User: The target is a pentatricopeptide repeat-containing protein from Pentapetalae.

Target sequence: MLLLSQLGLTSVLLSTKFISLVIHVYSSMDYARKLFDTMSQRDVFLWNAMIKGYADVGPCQEAVTLFKDMHQTGFLPDNHTFPSVVRSCSVISAFREGTEVHCFC

Starting minibinder sequence: SRLLEERNELLREIKSKEPPTEEWLLEHARRIYDLGERVKKEGTEEDRKQAAELIDYLAERIYEFMEEEEERERRSQ

In silico complex, binder last:
């Protein structure tokens, strides 16, 4: 059986909905990330779903990393992006206050 | 249980013999998502695993759909 990630996804809508489903039901982001990385095109909804998934499930650092990637690839973060990133930065900042360092989002 | 009954019904539909359409795939993805919501609220870890298995079966139907779309495109050239 071929993994969906091995075929590449040709419909952005179908692929985005499937990845959102994977994020929603699976207990980790590993499968969703593999699928995300194989896509040739991504829309803002997919970026937001991945960022929210990392912010909710972890690791929160990946949510911040993905936010930076989103910006660098030319997608503009929106009202659905910022809450997840801010939440992730708050978690990171709370952790680092026990050790010494600040997170800036 | 009610969650298991819904899961089994979805599984039967996903395994149907009819070729899937994009709309059919999107609708079944939505129904699995809704099941996942209820599993999070009132289900066990076993209920979650059974819901996640539906995703694997849906992936096979998506694969079938994509192969048919590619074949149709080839024939129109």
């Amino acid at each position: 059986m071929l993994l969906l990630s091995q075929l590449g996804l040709t419909s952005v809508l179908l692929s985005t909905k499937f990845i959102s489903l994977v994020i929603h039901v699976y207990s980790s982001m590993d499968y969703a990330r593999k699928l995300f990385d194989t896509m040739s095109q991504r829309d803002v909804f997919l970026w937001n779903a991945m960022i929210k998934g990392y912010a909710d499930v972890g690791p929160c650092q990946e949510a911040v990393t993905l936010f930076k990637d989103m910006h660098q690839t030319g997608f503009l973060p929106d009202n659905h992006t910022f809450p997840s990133v801010v939440r992730s930065c708050s978690v990171i900042s709370a952790f680092r206050e026990g050790t010494e360092v600040h997170c800036f989002c | 249980s009610r969650l298991l009954e819904e899961r089994n019904e979805l599984l039967r539909e996903i395994k149907s013999k009819e070729p899937p359409t994009e709309e059919w795939l999107l609708e079944h993805a939505r129904r699995i998502y809704d099941l996942g919501e209820r599993v999070k609220k009132e289900g066990t870890e076993e209920d979650r695993k059974q819901a996640a298995e539906l995703i694997d079966y849906l992936a096979e139907r998506i694969y079938e759909f994509m192969e048919e779309e590619e074949e149709r495109e080839r024939r129109s050239q």

Reply: All the structures and binding effects discussed here come from computation, with no measurements behind them.

User: What happens with I32V, Y33M, K40E and E60M?

Reply: In the binder's second helix, Ile32 and Tyr33 rest against target Leu21, while Tyr33 and Lys40 hydrogen-bond to target His24. Binder Glu60 has no steady contact. The variant ranks far lower than the starting design, our baseline, and has no reliable predicted pose. Disturbing the grip on Leu21 and His24 may be responsible.

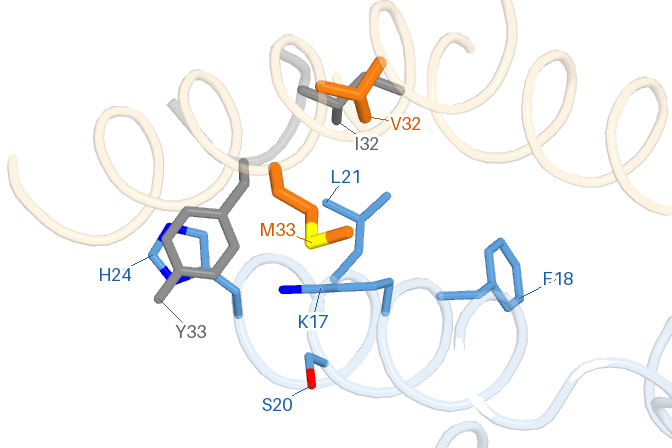
Y33M and I32V overlaid on the baseline pose near target Leu21 and His24, with old side chains gray, new ones orange and target residues blue. In every panel, a dashed line is a polar contact in that particular model; the text counts only contacts that most of the models share.

User: How about I32Y, G36P, E37N and Y63H?

Reply: Binder Ile32 meets target Leu21, Gly36 grazes His24 and Val25, Glu37 hydrogen-bonds to His24, and Tyr63 leans on Leu7. A much weaker binder is expected, and its placement is uncertain. Proline could distort the second helix, though any of the four changes might contribute.

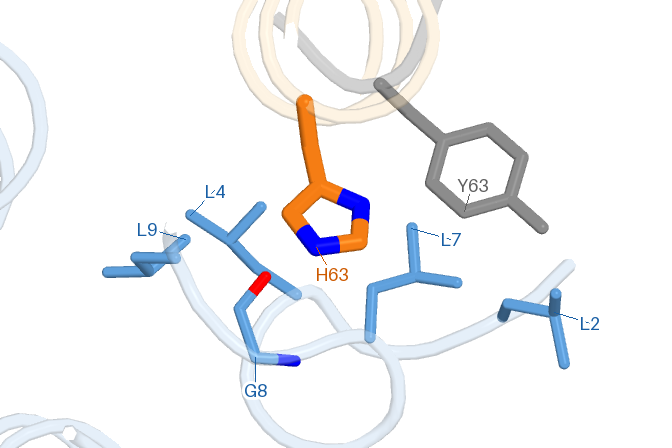
Y63H overlaid on the baseline pose near target Leu4, Leu7 and Leu9.

User: And I32V, A51M, A52Q and A59R?

Reply: Besides Ile32's contact with target Leu21, this involves the binder's third helix, where Ala51 and Ala52 skim target Val25 and Ala59 sits against Phe18. It ranks far below the baseline, without a dependable pose. Three long side chains may not fit where the alanines were.

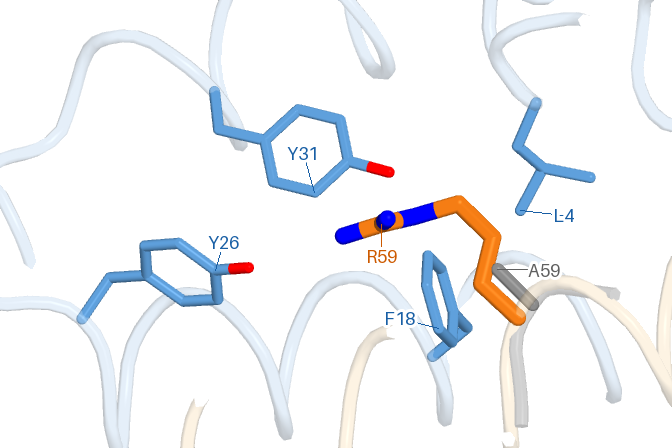
A59R overlaid on the baseline pose near target Phe18 and Tyr26.

User: What do I32Y and R48L do?

Reply: Binder Ile32 touches target Leu21, and Arg48 hydrogen-bonds to the backbone of target Val25. The pair is expected to be a far weaker binder, with no clear docking position. Leucine cannot supply that side-chain bond, and tyrosine may crowd Leu21.

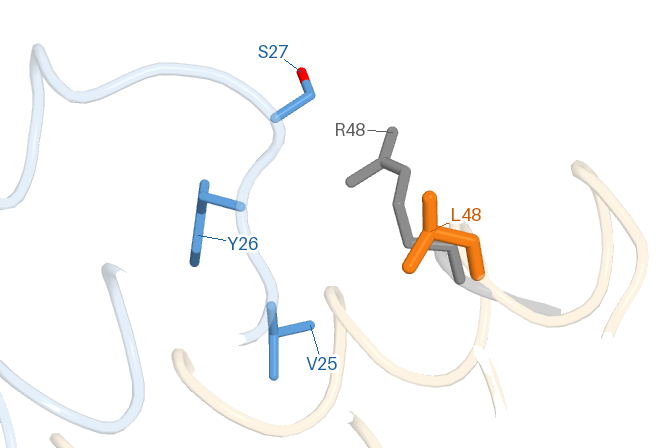
R48L overlaid on the baseline pose near target Val25 and Tyr26.

User: What about Y33V, A51Q, I62L and Y63R?

Reply: Binder Tyr33 covers target Leu21 and His24, Ala51 brushes Val25, Ile62 nestles among Leu4, Leu14 and Phe18, and Tyr63 meets Leu7. The ranking is much lower and the pose unresolved. Several hydrophobic contacts are altered at once, so the cause is unclear.

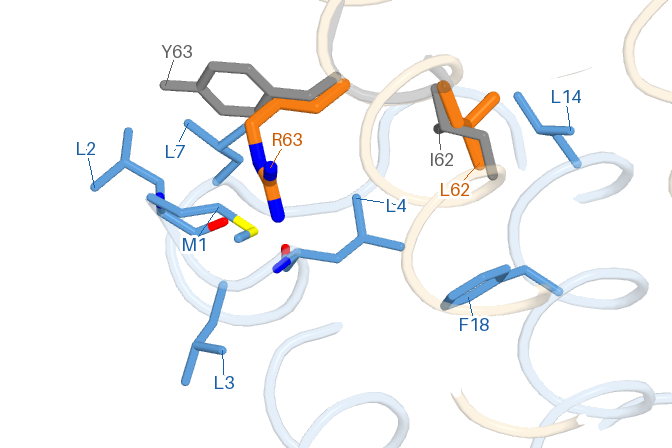
I62L and Y63R overlaid on the baseline pose near target Leu4, Leu7, Leu14 and Phe18.

User: How do K40L, R48L, I55K and D56L fare?

Reply: Binder Lys40, Arg48 and Asp56 hydrogen-bond to target His24, Val25 and Tyr26, respectively. Ile55 lies among target Phe18, Leu21, Val22, Val25 and Tyr26. This variant ranks far lower and cannot be placed reliably. Removing three polar partners while putting a charge into a hydrophobic patch is probably costly.

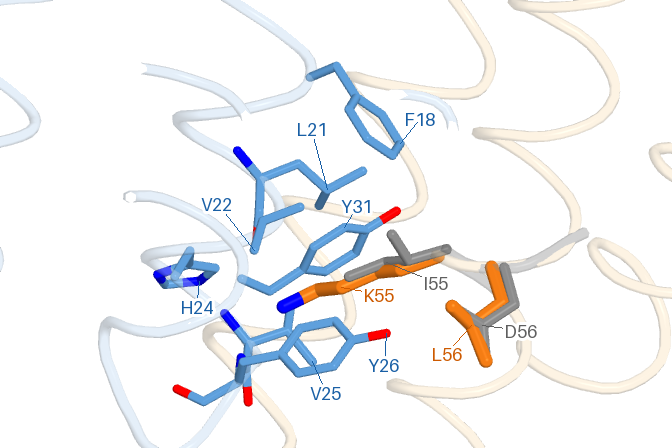
I55K and D56L overlaid on the baseline pose near target Phe18, Val22 and Tyr26.

User: What about I62V alone?

Reply: Binder Ile62 contacts target Leu4, Leu14 and Phe18. With valine there, the design is expected to be a much weaker binder, and no trustworthy pose emerges. Valine is only one carbon smaller, which suggests that the starting interface depends on isoleucine's reach into this hydrophobic cluster.

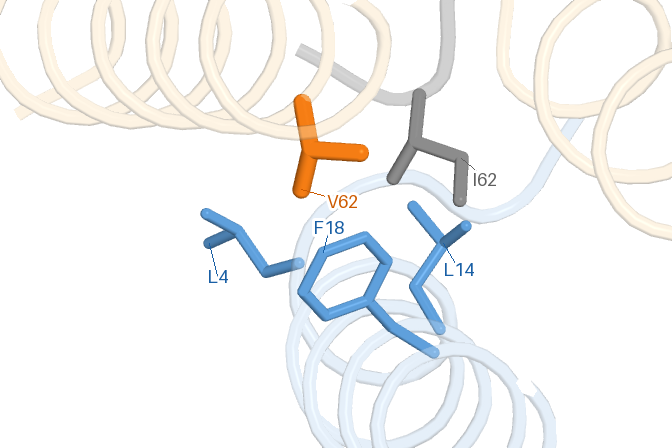
I62V with target Leu4, Leu14 and Phe18.

User: And E22S, L26I, D56Y and M66W?

Reply: Binder Glu22 and Asp56 hydrogen-bond to target Ser11 and Tyr26, respectively. Leu26 lies against target Leu13, Leu14 and Lys17, and Met66 against Leu4 and Leu9. The combination ranks far lower, with its position in doubt. Lost hydrogen bonds or tryptophan's bulk could each account for that.

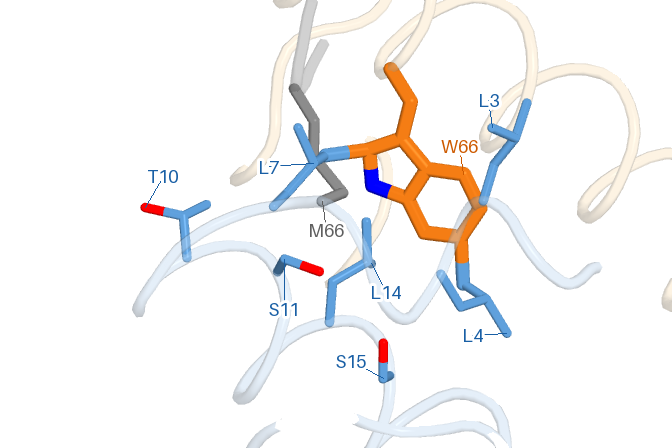
M66W near target Leu4, Leu7 and Thr10.

User: What does M66S do alone?

Reply: Binder Met66, in the third helix, touches target Leu4 and Leu9. The variant is expected to be a much stronger binder and becomes the baseline. Ser66 keeps only the Leu9 contact, so extra packing by this residue does not explain the gain. A small polar side chain may let the neighboring stretch of target settle more comfortably against the helix.

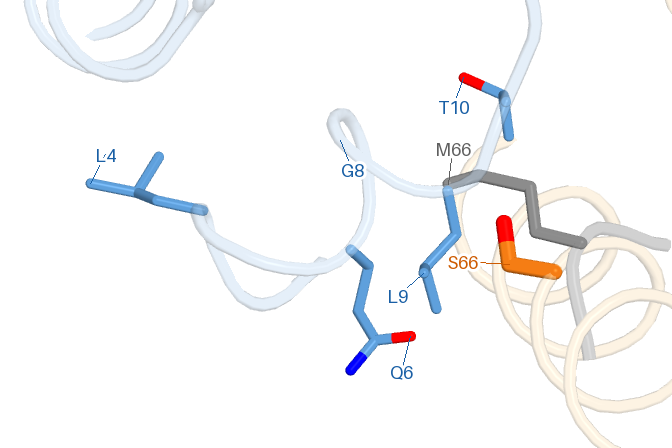
M66S near target Leu4, Gln6 and Leu9.

User: From there, what about A29G, A52K, I55V and Y63G?

Reply: Binder Ala29 grazes target Leu21, Ala52 meets Tyr26, Ile55 fills the patch from Phe18 to Tyr26, and Tyr63 now rests on Gln6. This ranks higher, and all four changes carry forward.

Lys52 reaches both target Val25 and Tyr26, while Val55 keeps the patch apart from Val22. Gly29 and Gly63 make only glancing contact. Binder Ser66 gains contact with target Gln6, and Arg48 loses its bond to Val25. Smaller side chains may allow a closer fit, but no single change can be credited.

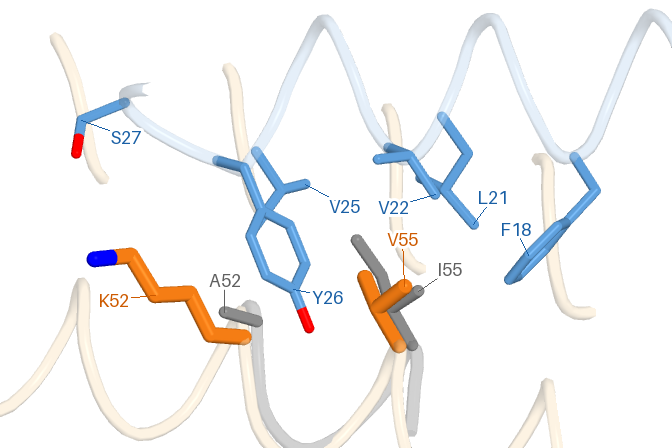
I55V and A52K near target Phe18, Val25 and Tyr26.

User: How about A59R, E60Q, E67Y and E70L?

Reply: Binder Ala59 sits against target Leu2 and Phe18, Glu67 hydrogen-bonds to Gln6, and Glu60 and Glu70 skim Met1 and Leu9, respectively. A far weaker binder is expected, with no settled pose. Arginine may again be too large at 59, and replacing Glu67 may sacrifice a useful bond.

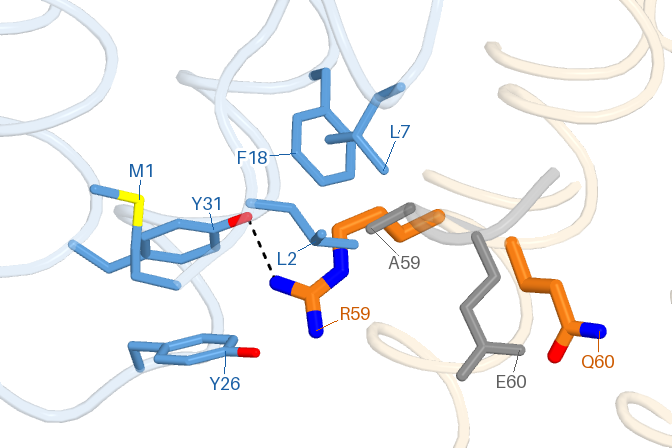
A59R and E60Q near target Met1, Leu2 and Phe18.

User: And E22Q, Y33A, A51V and S66Y?

Reply: Binder Glu22 hydrogen-bonds to target Ser11, Tyr33 covers Leu21 and His24, Ala51 brushes Val25, and Ser66 bonds to the Gln6 backbone. The variant ranks much lower.

Val51 packs against target Val25, and Tyr66 hydrogen-bonds to Ser11 and Ser15. However, Gln22 loses the Ser11 bond, Ala33 hardly reaches the target, and binder Glu37 and Lys40 each lose a hydrogen bond to target His24. The new contacts apparently cannot make up for these losses.

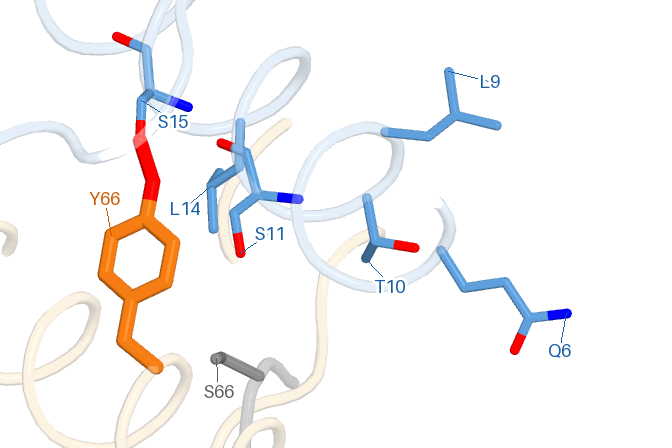
S66Y near target Gln6, Ser11 and Ser15.

User: What happens with E22S, E37Q, A59L and E70D?

Reply: Binder Glu22 bonds to target Ser11, Glu37 holds His24, Ala59 meets Leu2 and Phe18, and Glu70 grazes Leu9. The result ranks far lower and lacks a reliable pose. Leucine would match the greasy surroundings of position 59, so size may be the obstacle there, although the other changes cloud that reading.

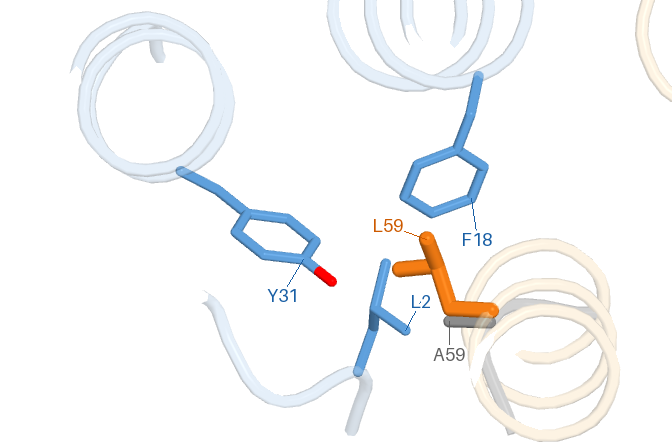
A59L overlaid on the baseline pose near target Leu2 and Phe18.

User: What about I32W and F65W?

Reply: Binder Ile32 rests on target Leu21, and Phe65 on target Leu14. This is expected to be a much weaker binder, and its docking is uncertain. One or both tryptophans may be too large to lie against the target's helical face.

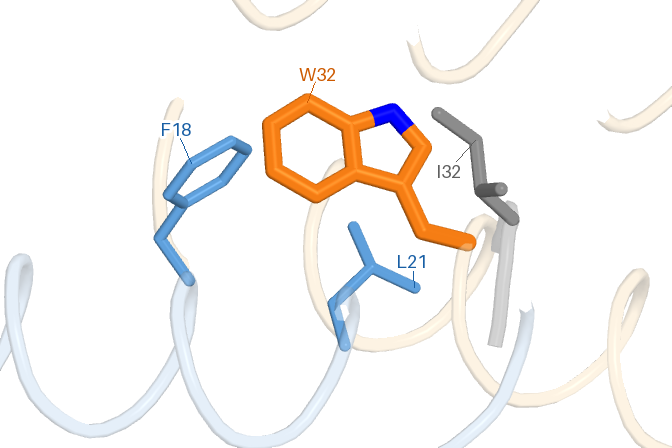
I32W overlaid on the baseline pose near target Phe18 and Leu21.

User: How do A59G and E70V fare?

Reply: Binder Ala59 touches target Leu2 and Phe18, while Glu70 only brushes Leu9. The pair is expected to be a stronger binder and becomes the baseline.

Val70 packs against target Leu9, and Gly59 only skims Met1, Leu2 and Phe18. Binder Asp56 gains a backbone-to-backbone hydrogen bond with target Met1, Glu22 gains contact with Leu14, and Ser66 shifts from Gln6 to Leu9. Glycine may make room for the target's N-terminus while valine offers Leu9 a nonpolar partner, but their shares cannot be separated.

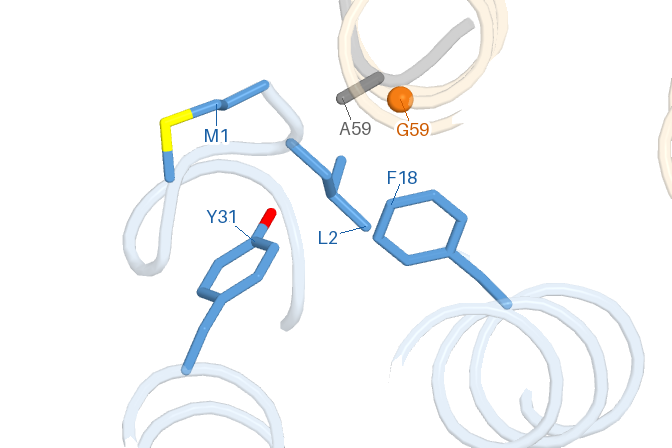
A59G near target Met1, Leu2 and Phe18.

User: And G63M with V70I?

Reply: Binder Gly63 lightly touches target Leu2 and Gln6, and Val70 meets Leu9. This ranks lower. Met63 packs against Leu2 and Gln6, and Ile70 keeps Leu9, but binder Asp56 loses its bond and packing with target Met1, and Ile62 loses Leu2. Methionine plausibly pushes the target's N-terminus away, though isoleucine may contribute.

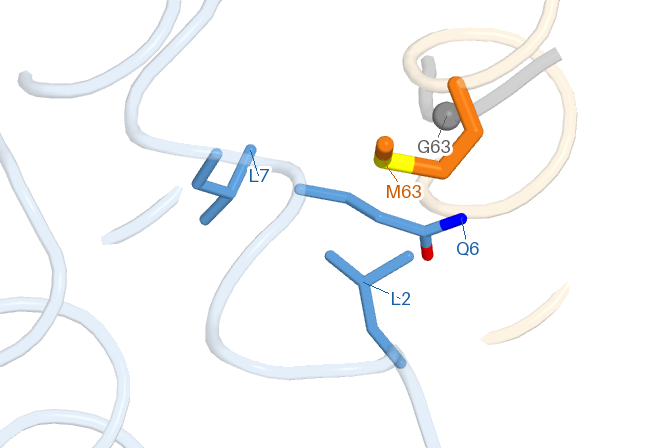
G63M near target Leu2, Gln6 and Leu7.

User: What does S66V do?

Reply: Binder Ser66 contacts target Leu9 and Thr10 and hydrogen-bonds to the latter. The variant is expected to be a weaker binder. Val66 touches Gln6 and Leu9 but has no hydroxyl for Thr10. Binder Ile62 gains target Leu14, while Glu22 loses it and Asp56 lets go of Met1. Serine's small size and hydrogen bonding both seem to suit this spot.

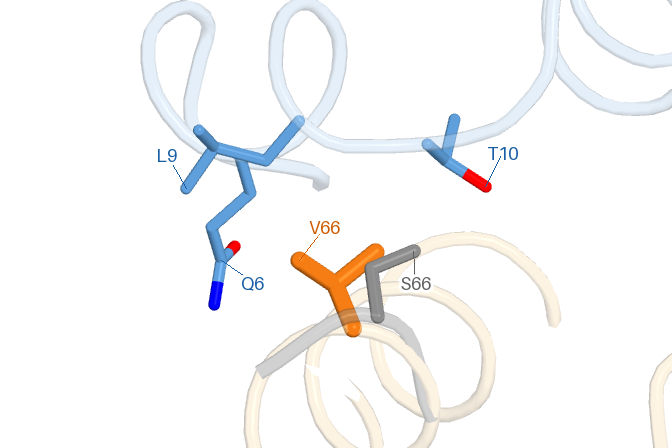
S66V near target Gln6, Leu9 and Thr10.

User: How about L25N, K52V, E64F and S66A?

Reply: Binder Leu25 packs against target Leu14, Lys52 meets Tyr26, Glu64 skims Gln6, and Ser66 bonds to Thr10. The variant falls far lower in the ranking, with no dependable pose. Asparagine is a poor partner for Leu14 and alanine lacks serine's hydroxyl, so either could contribute.

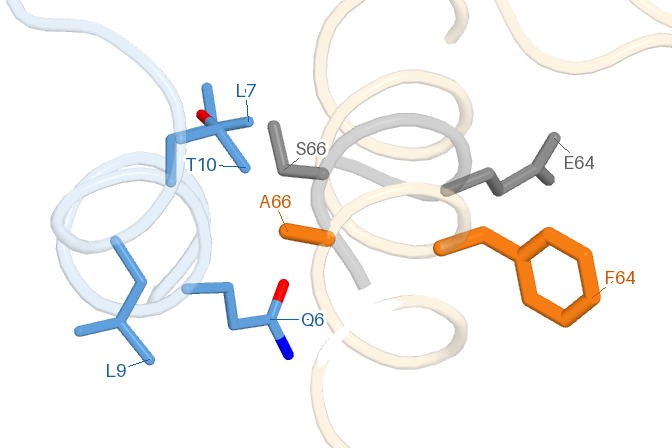
S66A and E64F near target Gln6, Leu9 and Thr10.

User: And V70W?

Reply: Binder Val70 rests against target Leu9. The variant ranks about level with the baseline, so valine stays. Trp70 also contacts Leu9, suggesting that this position has room for bulk but gains little from it.

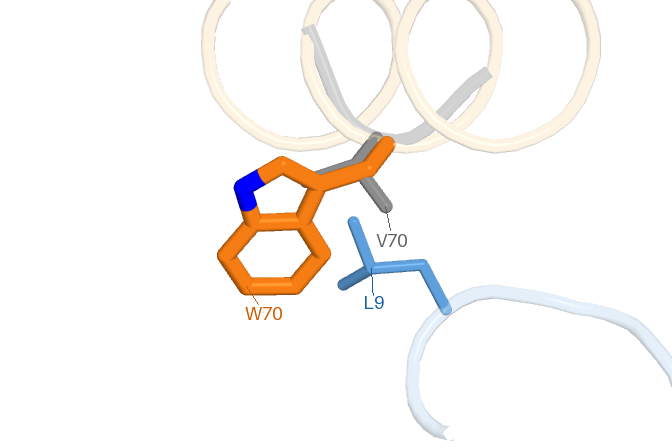
V70W with target Leu9.

User: Which design is best overall, and what does this target want?

Reply: The best carries A29G, A52K, I55V, A59G, Y63G, M66S and E70V. It has a confidently predicted interface and is expected to be a much stronger binder than the starting design.

Final sequence: SRLLEERNELLREIKSKEPPTEEWLLEHGRRIYDLGERVKKEGTEEDRKQAKELVDYLGERIGEFSEEEVERERRSQ

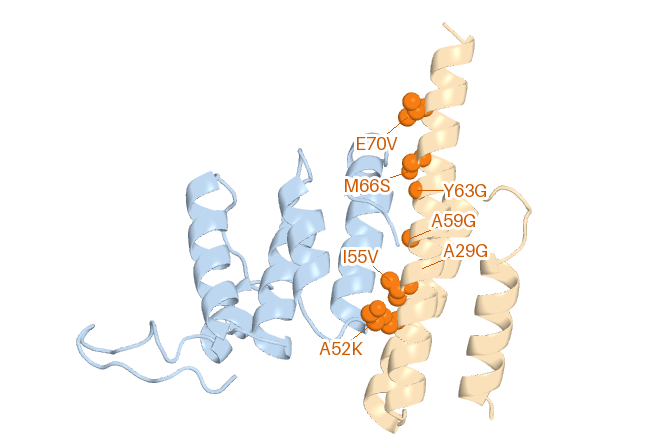
The final complex, with the target pale blue, the binder pale orange and side chains that differ from the start as orange spheres.

The predictions favor well-fitted hydrophobic side chains along the binder's second and third helices. Binder Leu25, Leu26 and Phe65 cover target Leu14, Ile32 and Tyr33 cover Leu21, and Val55 fills the patch from Phe18 to Tyr26. Binder Ile62 meets target Leu2 and Phe18, and shortening it in the starting design carries a large predicted cost. At binder position 70, valine or tryptophan serves about equally well against target Leu9.

Polar partners surround this packing: binder Glu22 for target Ser11, Glu37 and Lys40 for His24, Asp56 for Met1 and Tyr26, and Glu67 for Gln6. Their individual importance is uncertain because they change only in combinations.

Facing the target's N-terminal stretch, the predictions favor small residues. The clearest case is serine at binder position 66, which outranks both methionine and valine in single changes. Glycine at 59 and 63 also appears favorable, though only alongside other changes. The predictions argue against bulk at these three positions or at 32, and against a charge at 55 or loss of the contacts around target His24, with most of those cautions inferred from combined changes.